# A minibinder against ribosomal protein L7/L12

The binder covers a patch of β-strands and loops, with hydrophobic side chains and exposed backbone, on ribosomal protein L7/L12 from an unclassified Leptolyngbya. Every structure and every effect on binding described here comes from computation rather than experiment.

Target sequence: MTSPPEEIIVECPNCKRWYEAWHRPSINRLIDNFSDEFIEKASTAICPYCNCKAALGIWLTNSVEQITIRVPQARFRRKSDRPLYALTLDHIDPTCRLSIMKVIRSITNLGLSDVKELLEHLPQILIEDRDQKKLESLKTTLEAAGAQVTIDYSSNQ

Starting binder, 64 residues: SSYYFSEKDMKDIENIIRRLGFHIPTINIVKEDGKIYLNIRDDDTGIIYRAYKEGDVWYYRRIQ

Modelled complex:
Amino acid sequence: MTSPPEEIIVECPNCKRWYEAWHRPSINRLIDNFSDEFIEKASTAICPYCNCKAALGIWLTNSVEQITIRVPQARFRRKSDRPLYALTLDHIDPTCRLSIMKVIRSITNLGLSDVKELLEHLPQILIEDRDQKKLESLKTTLEAAGAQVTIDYSSNQ
Amino acid sequence: SSYYFSEKDMKDIENIIRRLGFHIPTINIVKEDGKIYLNIRDDDTGIIYRAYKEGDVWYYRRIQ
């Protein structure tokens, strides 16, 4: 059965940056007469930063009893499977330390000593979430309190 | 996932192919005695491994 396209996050095999792409993990060639070009596009991604091709793999059903498998060579995950974005605390204005700690405690539910330790080892991920608008709102709150923060795609180890 | 293979099965089969070092294998699905086997052929060399699942574990051995 031909799978629907899936939105994924790919780790570039060359530059190691994560980026959005799409993927079809399987195609049934008995039912869908897709071109070799379409199959190539459904099983590869192009890194927007360094233009490196990432092999995503694909299962091609050739007949009821025969399959061709192209094995993935790049790491990737479905956007639906894990938090997609990370809010990272990069730096704080020292004169705003107490205000920033109050915001961090409300966001993370960390205790005071844990927040103090977090601030000693910046940069640190504060929260991961699929909801980019939620993270942008938290970023605005933290910046108003005197923090420098970044939102980026979440790493998957 | 395919009709007969879970996402875990697909990952396990891909790992077998990766361990075997086959470039672009052709897999024939073989039914014998009510069991399903995969004949995994390396099209470059003609080497064939037969794989099957018992419980949650895949087993494979060379047959050609």
């Amino acid at each position: 059965m031909t799978s629907p396209p899936e939105e994924i996050i790919v780790e570039c095999p060359n530059c190691k940056r994560w980026y959005e792409a799409w993927h079809r993990p399987s195609i049934n060639r008995l039912i869908d007469n897709f071109s070799d070009e379409f199959i190539e596009k459904a099983s590869t991604a192009i890194c927007p930063y360094c233009n490196c091709k990432a092999a995503l793999g694909i299962w091609l059903t050739n007949s009821v009893e025969q399959i061709t498998i192209r094995v993935p060579q790049a790491r990737f995950r479905r956007k639906s499977d894990r938090p997609l974005y990370a809010l990272t605390l990069d730096h704080i204005d020292p004169t705003c330390r107490l205000s920033i700690m109050k915001v961090i405690r409300s966001i993370t539910n960390l205790g005071l000593s844990d927040v103090k330790e977090l601030l000693e080892h910046l940069p640190q991920i504060l929260i991961e979430d699929r909801d980019q608008k939620k993270l942008e709102s938290l970023k605005t709150t933290l910046e108003a309190a005197g923090a420098q923060v970044t939102i980026d795609y979440s790493s998957n180890q | 996932s395919s009709y007969y293979f879970s996402e875990k099965d697909m990952k396990d089969i891909e790992n077998i192919i990766r361990r075997l070092g086959f470039h672009i294998p052709t897999i024939n699905i073989v039914k014998e005695d009510g069991k399903i086997y995969l004949n995994i052929r390396d099209d470059d060399t003609g080497i064939i491994y037969r794989a099957y699942k018992e419980g949650d574990v895949w087993y494979y051995r060379r047959i050609q």

The binder's first strand pairs with the target's E65–I69 stretch, while its first helix lies across target W59, I69, V71 and P72. Each candidate mutates the running best, initially this starting binder.

## T26Y, I27P, N28Y and I29T

These mutations rewrite the pairing strand. Binder T26 and N28 contact target Q66, while binder I27 and I29 make backbone hydrogen bonds to target I67 and E65, respectively. Next to the running best, this candidate is predicted to bind far worse. No reliable pose emerges. Proline lacks the backbone NH used in strand pairing, so I27P is a suspect, though it is not tested alone.

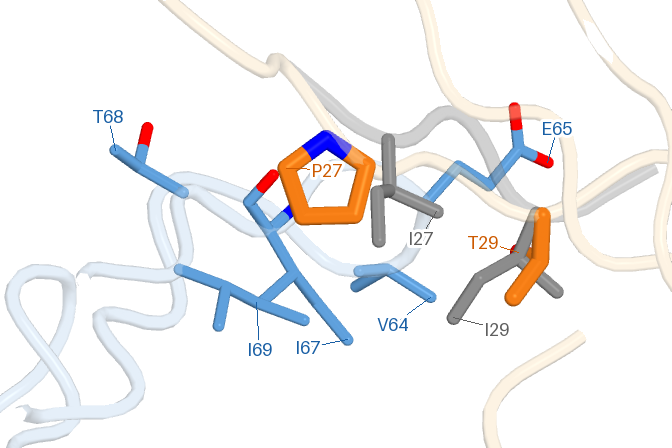
I27P and I29T are overlaid on the earlier pose near target E65, I67 and I69, with old side chains gray, new ones orange and target residues blue. Throughout, dashed lines are the polar contacts of just the one model drawn; the text goes by what most predictions agree on, which may be fewer bonds.

## F5V, I13V, R18H and I29V

Binder F5 and I13 rest on target W59, binder R18 hydrogen-bonds to the backbone of target P72, and binder I29 lies against target E65 and I67. In predicted binding, the advantage goes to the running best by a wide margin. The candidate's placement is uncertain. The valines all shrink hydrophobic side chains, which may leave too little buried surface.

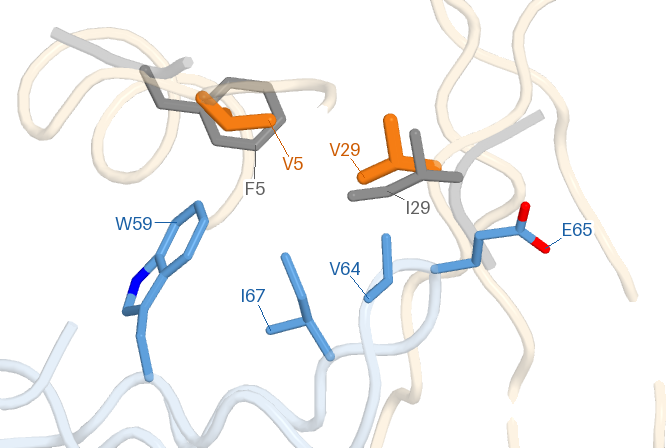
I29V and F5V are superimposed on the earlier pose beside target W59, E65 and I67.

## I27M

Binder I27 pairs with the backbone of target I67 and touches target I69. Under I27M, the interface is expected to become stronger. Methionine keeps the backbone bond and contacts target W59 and I67 as well as I69. Its longer, flexible side chain probably reaches hydrophobic surface that branched isoleucine cannot. I27M enters the running best.

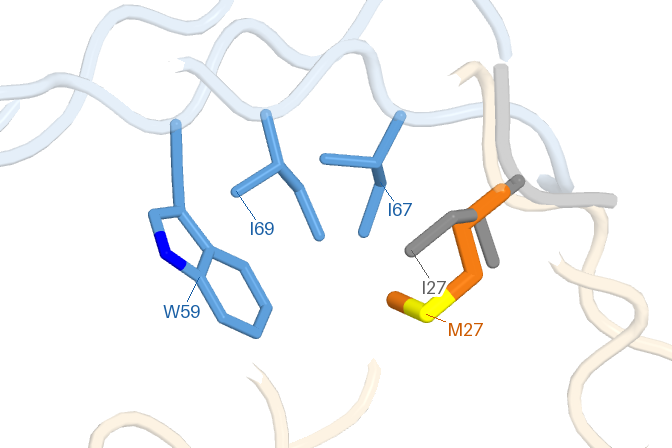
I27M is shown with target W59, I67 and I69.

## E7Y

Binder E7, in the first helix, forms a salt bridge with target R78. With E7Y in place, modelled binding is stronger than for the running best. Tyrosine lies against that arginine, while binder M10 gains contact with target P25 and binder E14 loses touch with target V71. Aromatic rings can pair well with arginine, but these shifts leave the source of the gain unclear. E7Y is carried forward.

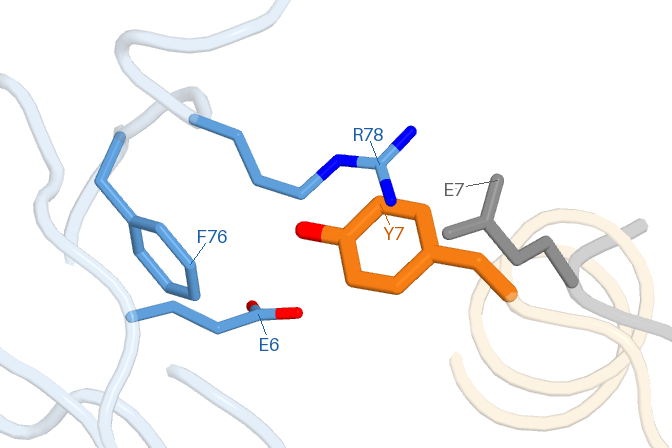
E7Y is shown near target F76 and R78.

## S1L, I13Y, E14F and M27I

Binder S1 has no steady target contact. Binder I13, E14 and M27 all meet target W59, with E14 also hydrogen-bonding to it. For this candidate, predicted binding is far lower. It has no dependable pose. Added aromatic bulk may crowd the tryptophan, and phenylalanine cannot replace the glutamate's hydrogen bond, but the individual effects cannot be separated.

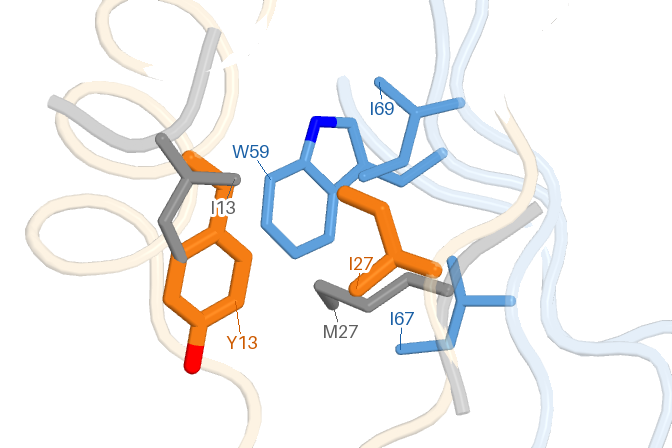
M27I and I13Y are placed on the earlier pose with target W59, I67 and I69.

## I17W, R18F, N28T and I29M

In the helix, binder I17 touches target I69 and V71, and binder R18 meets target V71 and P72. In the strand, binder N28 hydrogen-bonds to target Q66, and binder I29 pairs with target E65. This candidate is predicted to underperform the running best badly. It cannot be positioned with confidence. Neighboring large rings might hold the helix away from the target, although the strand mutations could matter too.

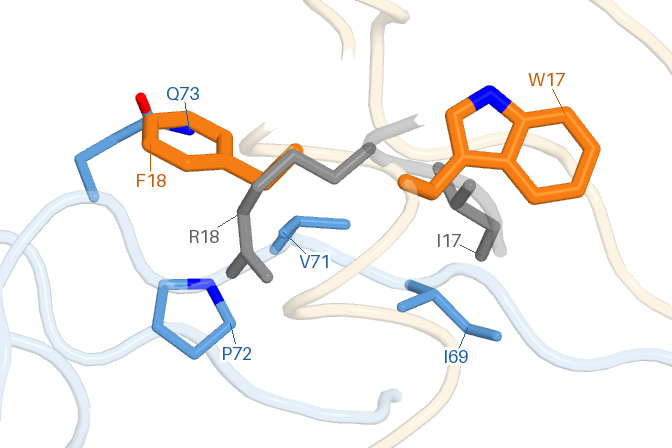
I17W and R18F are overlaid on the earlier pose near target I69, V71 and P72.

## M10F, K11Y, E14L and T26I

Binder M10 contacts target P25 and W59, and binder K11 only grazes target P72 and F76. Binder E14 meets target W59 and P72, while binder T26 touches target Q66. Next to the running best, the candidate is computed to bind far worse. No convincing arrangement appears. Extra hydrophobicity does not help here, and losing the glutamate's hydrogen bond is one possible cause.

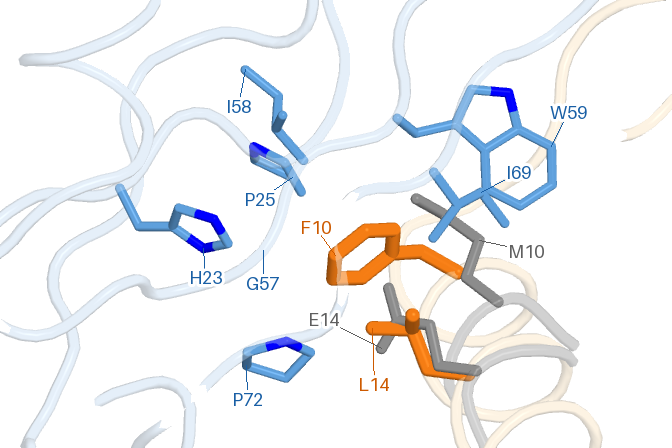
M10F and E14L are shown with target P25, W59, I69 and P72.

## P25A

Binder P25, in the first strand, touches target I69 and hydrogen-bonds to its backbone. Between P25A and the running best, the predicted advantage goes to the variant. Alanine keeps the backbone bond but gives up the packing, and binder M10 leaves target P25. In exchange, binder H23 pairs with the backbone of target V71, binder T26 hydrogen-bonds to target T68, and binder F5 reaches target I67. A small residue without proline's rigid ring probably lets the strands pair further along. P25A is kept.

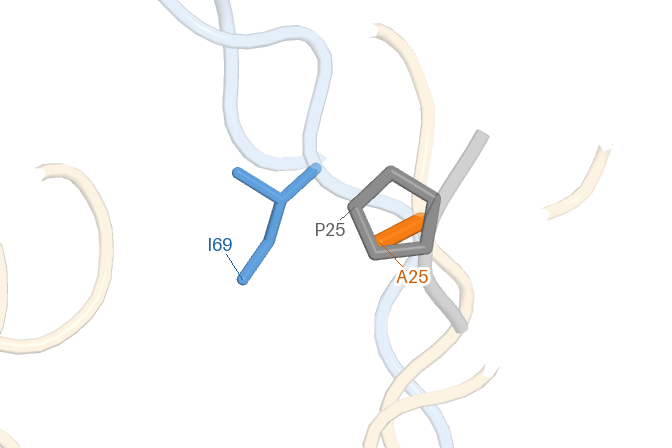
P25A is shown beside target I69.

## E14A

Binder E14 hydrogen-bonds to target W59 and lies against both it and target P72. Under E14A, the modelled interface becomes weaker. Alanine makes no lasting contact, binder Y7 parts from target R78, and binder R18 loses its bond to target P72. The glutamate appears to anchor the helix, probably by accepting a hydrogen bond from the tryptophan's ring NH. E14 stays.

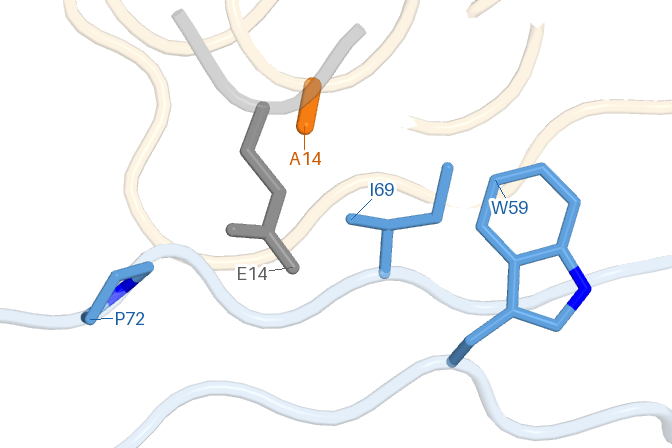
E14A is shown with target W59, I69 and P72.

## M10K

Binder M10 rests on target W59. With M10K in place, predicted binding is about the same as for the running best. Lysine touches the same tryptophan, its long hydrocarbon stem presumably standing in for methionine. The running best is unchanged.

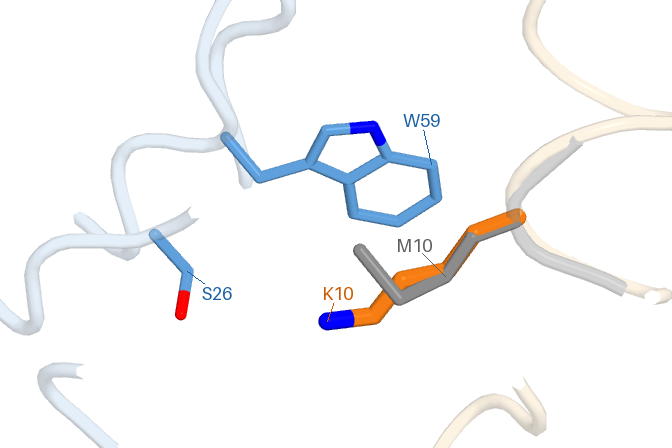
M10K is shown near target S26 and W59.

## Y7E

Binder Y7 lies against target R78. For Y7E, computed binding holds steady. The salt bridge returns, and on this background it seems to serve as well as aromatic packing. Tyrosine's earlier advantage may therefore depend on the rest of the binder. Y7 remains.

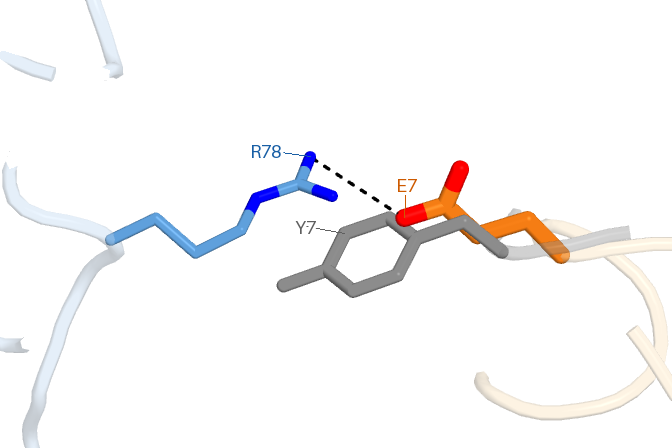
Y7E is shown beside target R78.

## M10Y, I13A, E14D and R18K

Binder M10, I13 and E14 surround target W59, while binder R18 touches target V71 and bonds to the backbone of target P72. This candidate is predicted to fall far short of the running best. Binder Y10 contacts target W59 and I67, but binder A13 has no steady contact, and binder F5 loses both of those target residues. Binder Y7 shifts from target R78 to W59. Binder D14 and K18 touch target I69 and V71, respectively, without the old hydrogen bonds. The shorter acid and reshuffled packing probably unsettle the helix.

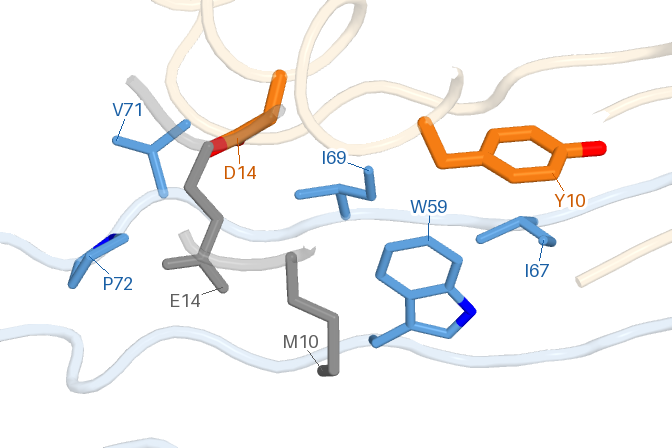
E14D and M10Y are shown with target W59, I67, I69, V71 and P72.

## M10K, I17L, R18I and Y52R

Binder M10 touches target W59, binder I17 touches target I69 and V71, and binder R18 meets target V71 and P72. Binder Y52, in the third strand, has no steady target contact. Next to the running best, this candidate is predicted to bind better.

Binder K10, L17 and I18 preserve the earlier packing, and binder R52 makes no regular contact. The hydrogen bond to target P72 disappears, as does the contact between binder I24 and target R70, so the contacts do not explain the gain. M10K was neutral alone, which points toward the other mutations without singling one out. All four are carried forward.

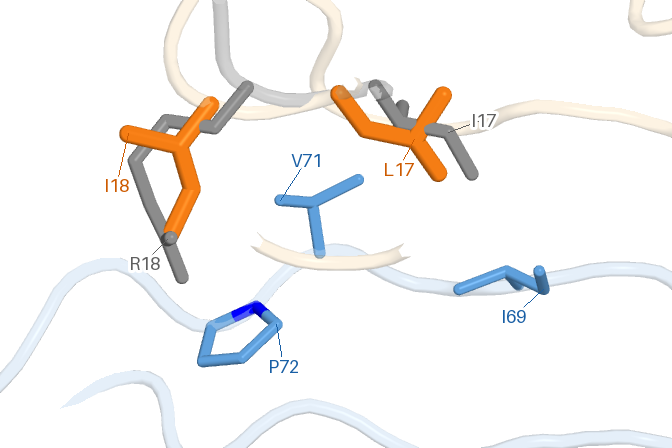
I17L and R18I are shown against target I69, V71 and P72.

## A25L

Binder A25 makes a backbone hydrogen bond with target I69. Predicted binding favors the running best over A25L by a large margin. Leucine keeps that bond and adds packing on target I69, but binder E14 no longer packs against target W59. Both leucine and proline touch target I69 and fare worse than alanine, suggesting that bulk here disturbs the wider fit. A25 stays.

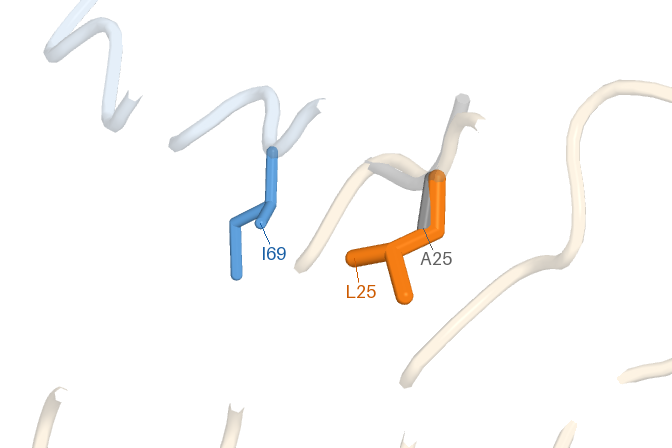
A25L is shown beside target I69.

## Y7E on the updated binder

Binder Y7 now lies against target R78 and hydrogen-bonds to target D81. Under Y7E, the interface is expected to become neither stronger nor weaker. This time glutamate makes no persistent target contact, so the position probably contributes little in this design. Y7 is retained.

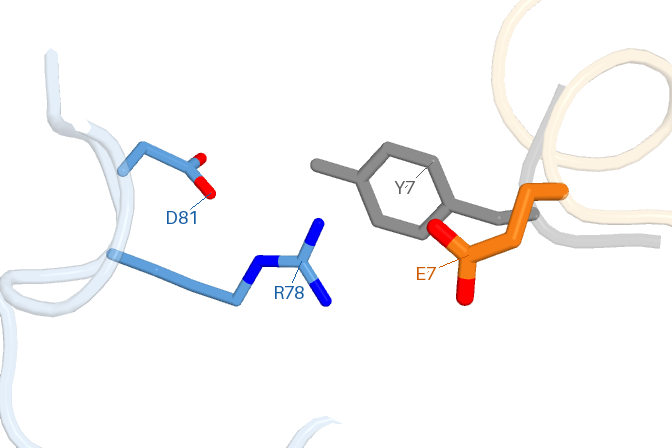
Y7E is shown with target R78 and D81.

## E14Q

Binder E14 hydrogen-bonds to target W59 and packs against it and target P72. With E14Q in place, predicted binding is weaker than for the running best. Glutamine keeps only the contact with target P72. Binder I24 regains target R70, but binder Y7 loses its packing on target R78, and binder M27 loses target I69. Similar length seems insufficient, perhaps because a neutral amide accepts the tryptophan's hydrogen bond less strongly than a carboxylate does. E14 stays.

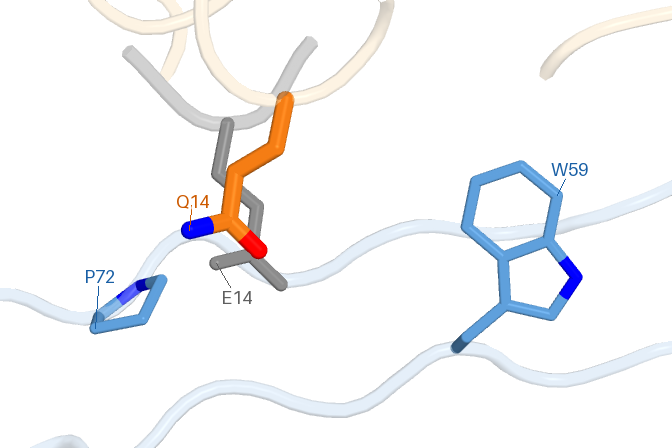
E14Q is shown with target W59 and P72.

## What this target wants from a binder

The best design carries E7Y, M10K, I17L, R18I, P25A, I27M and Y52R. It has a confidently modelled interface and is predicted to bind far better than the starting binder.

Final binder: SSYYFSYKDKKDIENILIRLGFHIATMNIVKEDGKIYLNIRDDDTGIIYRARKEGDVWYYRRIQ

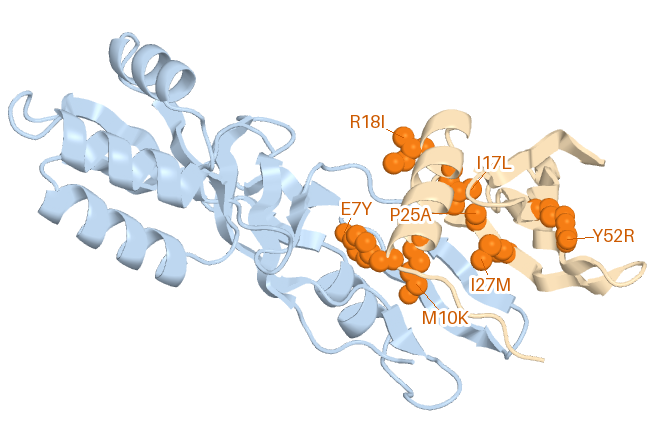
The final complex shows the target in pale blue, the binder in pale orange and the side chains that differ from the start as orange spheres.

The predictions favor continuous backbone pairing, with binder H23, A25, M27 and I29 bonded to target V71, I69, I67 and E65, respectively. Along this stretch they prefer a small side chain at binder position 25 and a flexible hydrophobic one at 27, while binder T26 and N28 meet target Q66.

Target W59 is the other focus, surrounded by binder F5, K10, I13, E14 and M27. The predictions favor glutamate at binder position 14 and accept either methionine or lysine at 10. Medium-sized aliphatic residues at binder positions 17 and 18 cover target I69 and V71, though their separate contributions are untested. Binder position 7 ultimately accepts tyrosine or glutamate.

The clearest things to avoid, by these predictions, are bulk at binder position 25 and replacing binder E14. Proline within the pairing strand, smaller side chains around target W59 and clusters of new aromatic rings on the helix also look unfavorable, though that evidence comes mostly from combined mutations.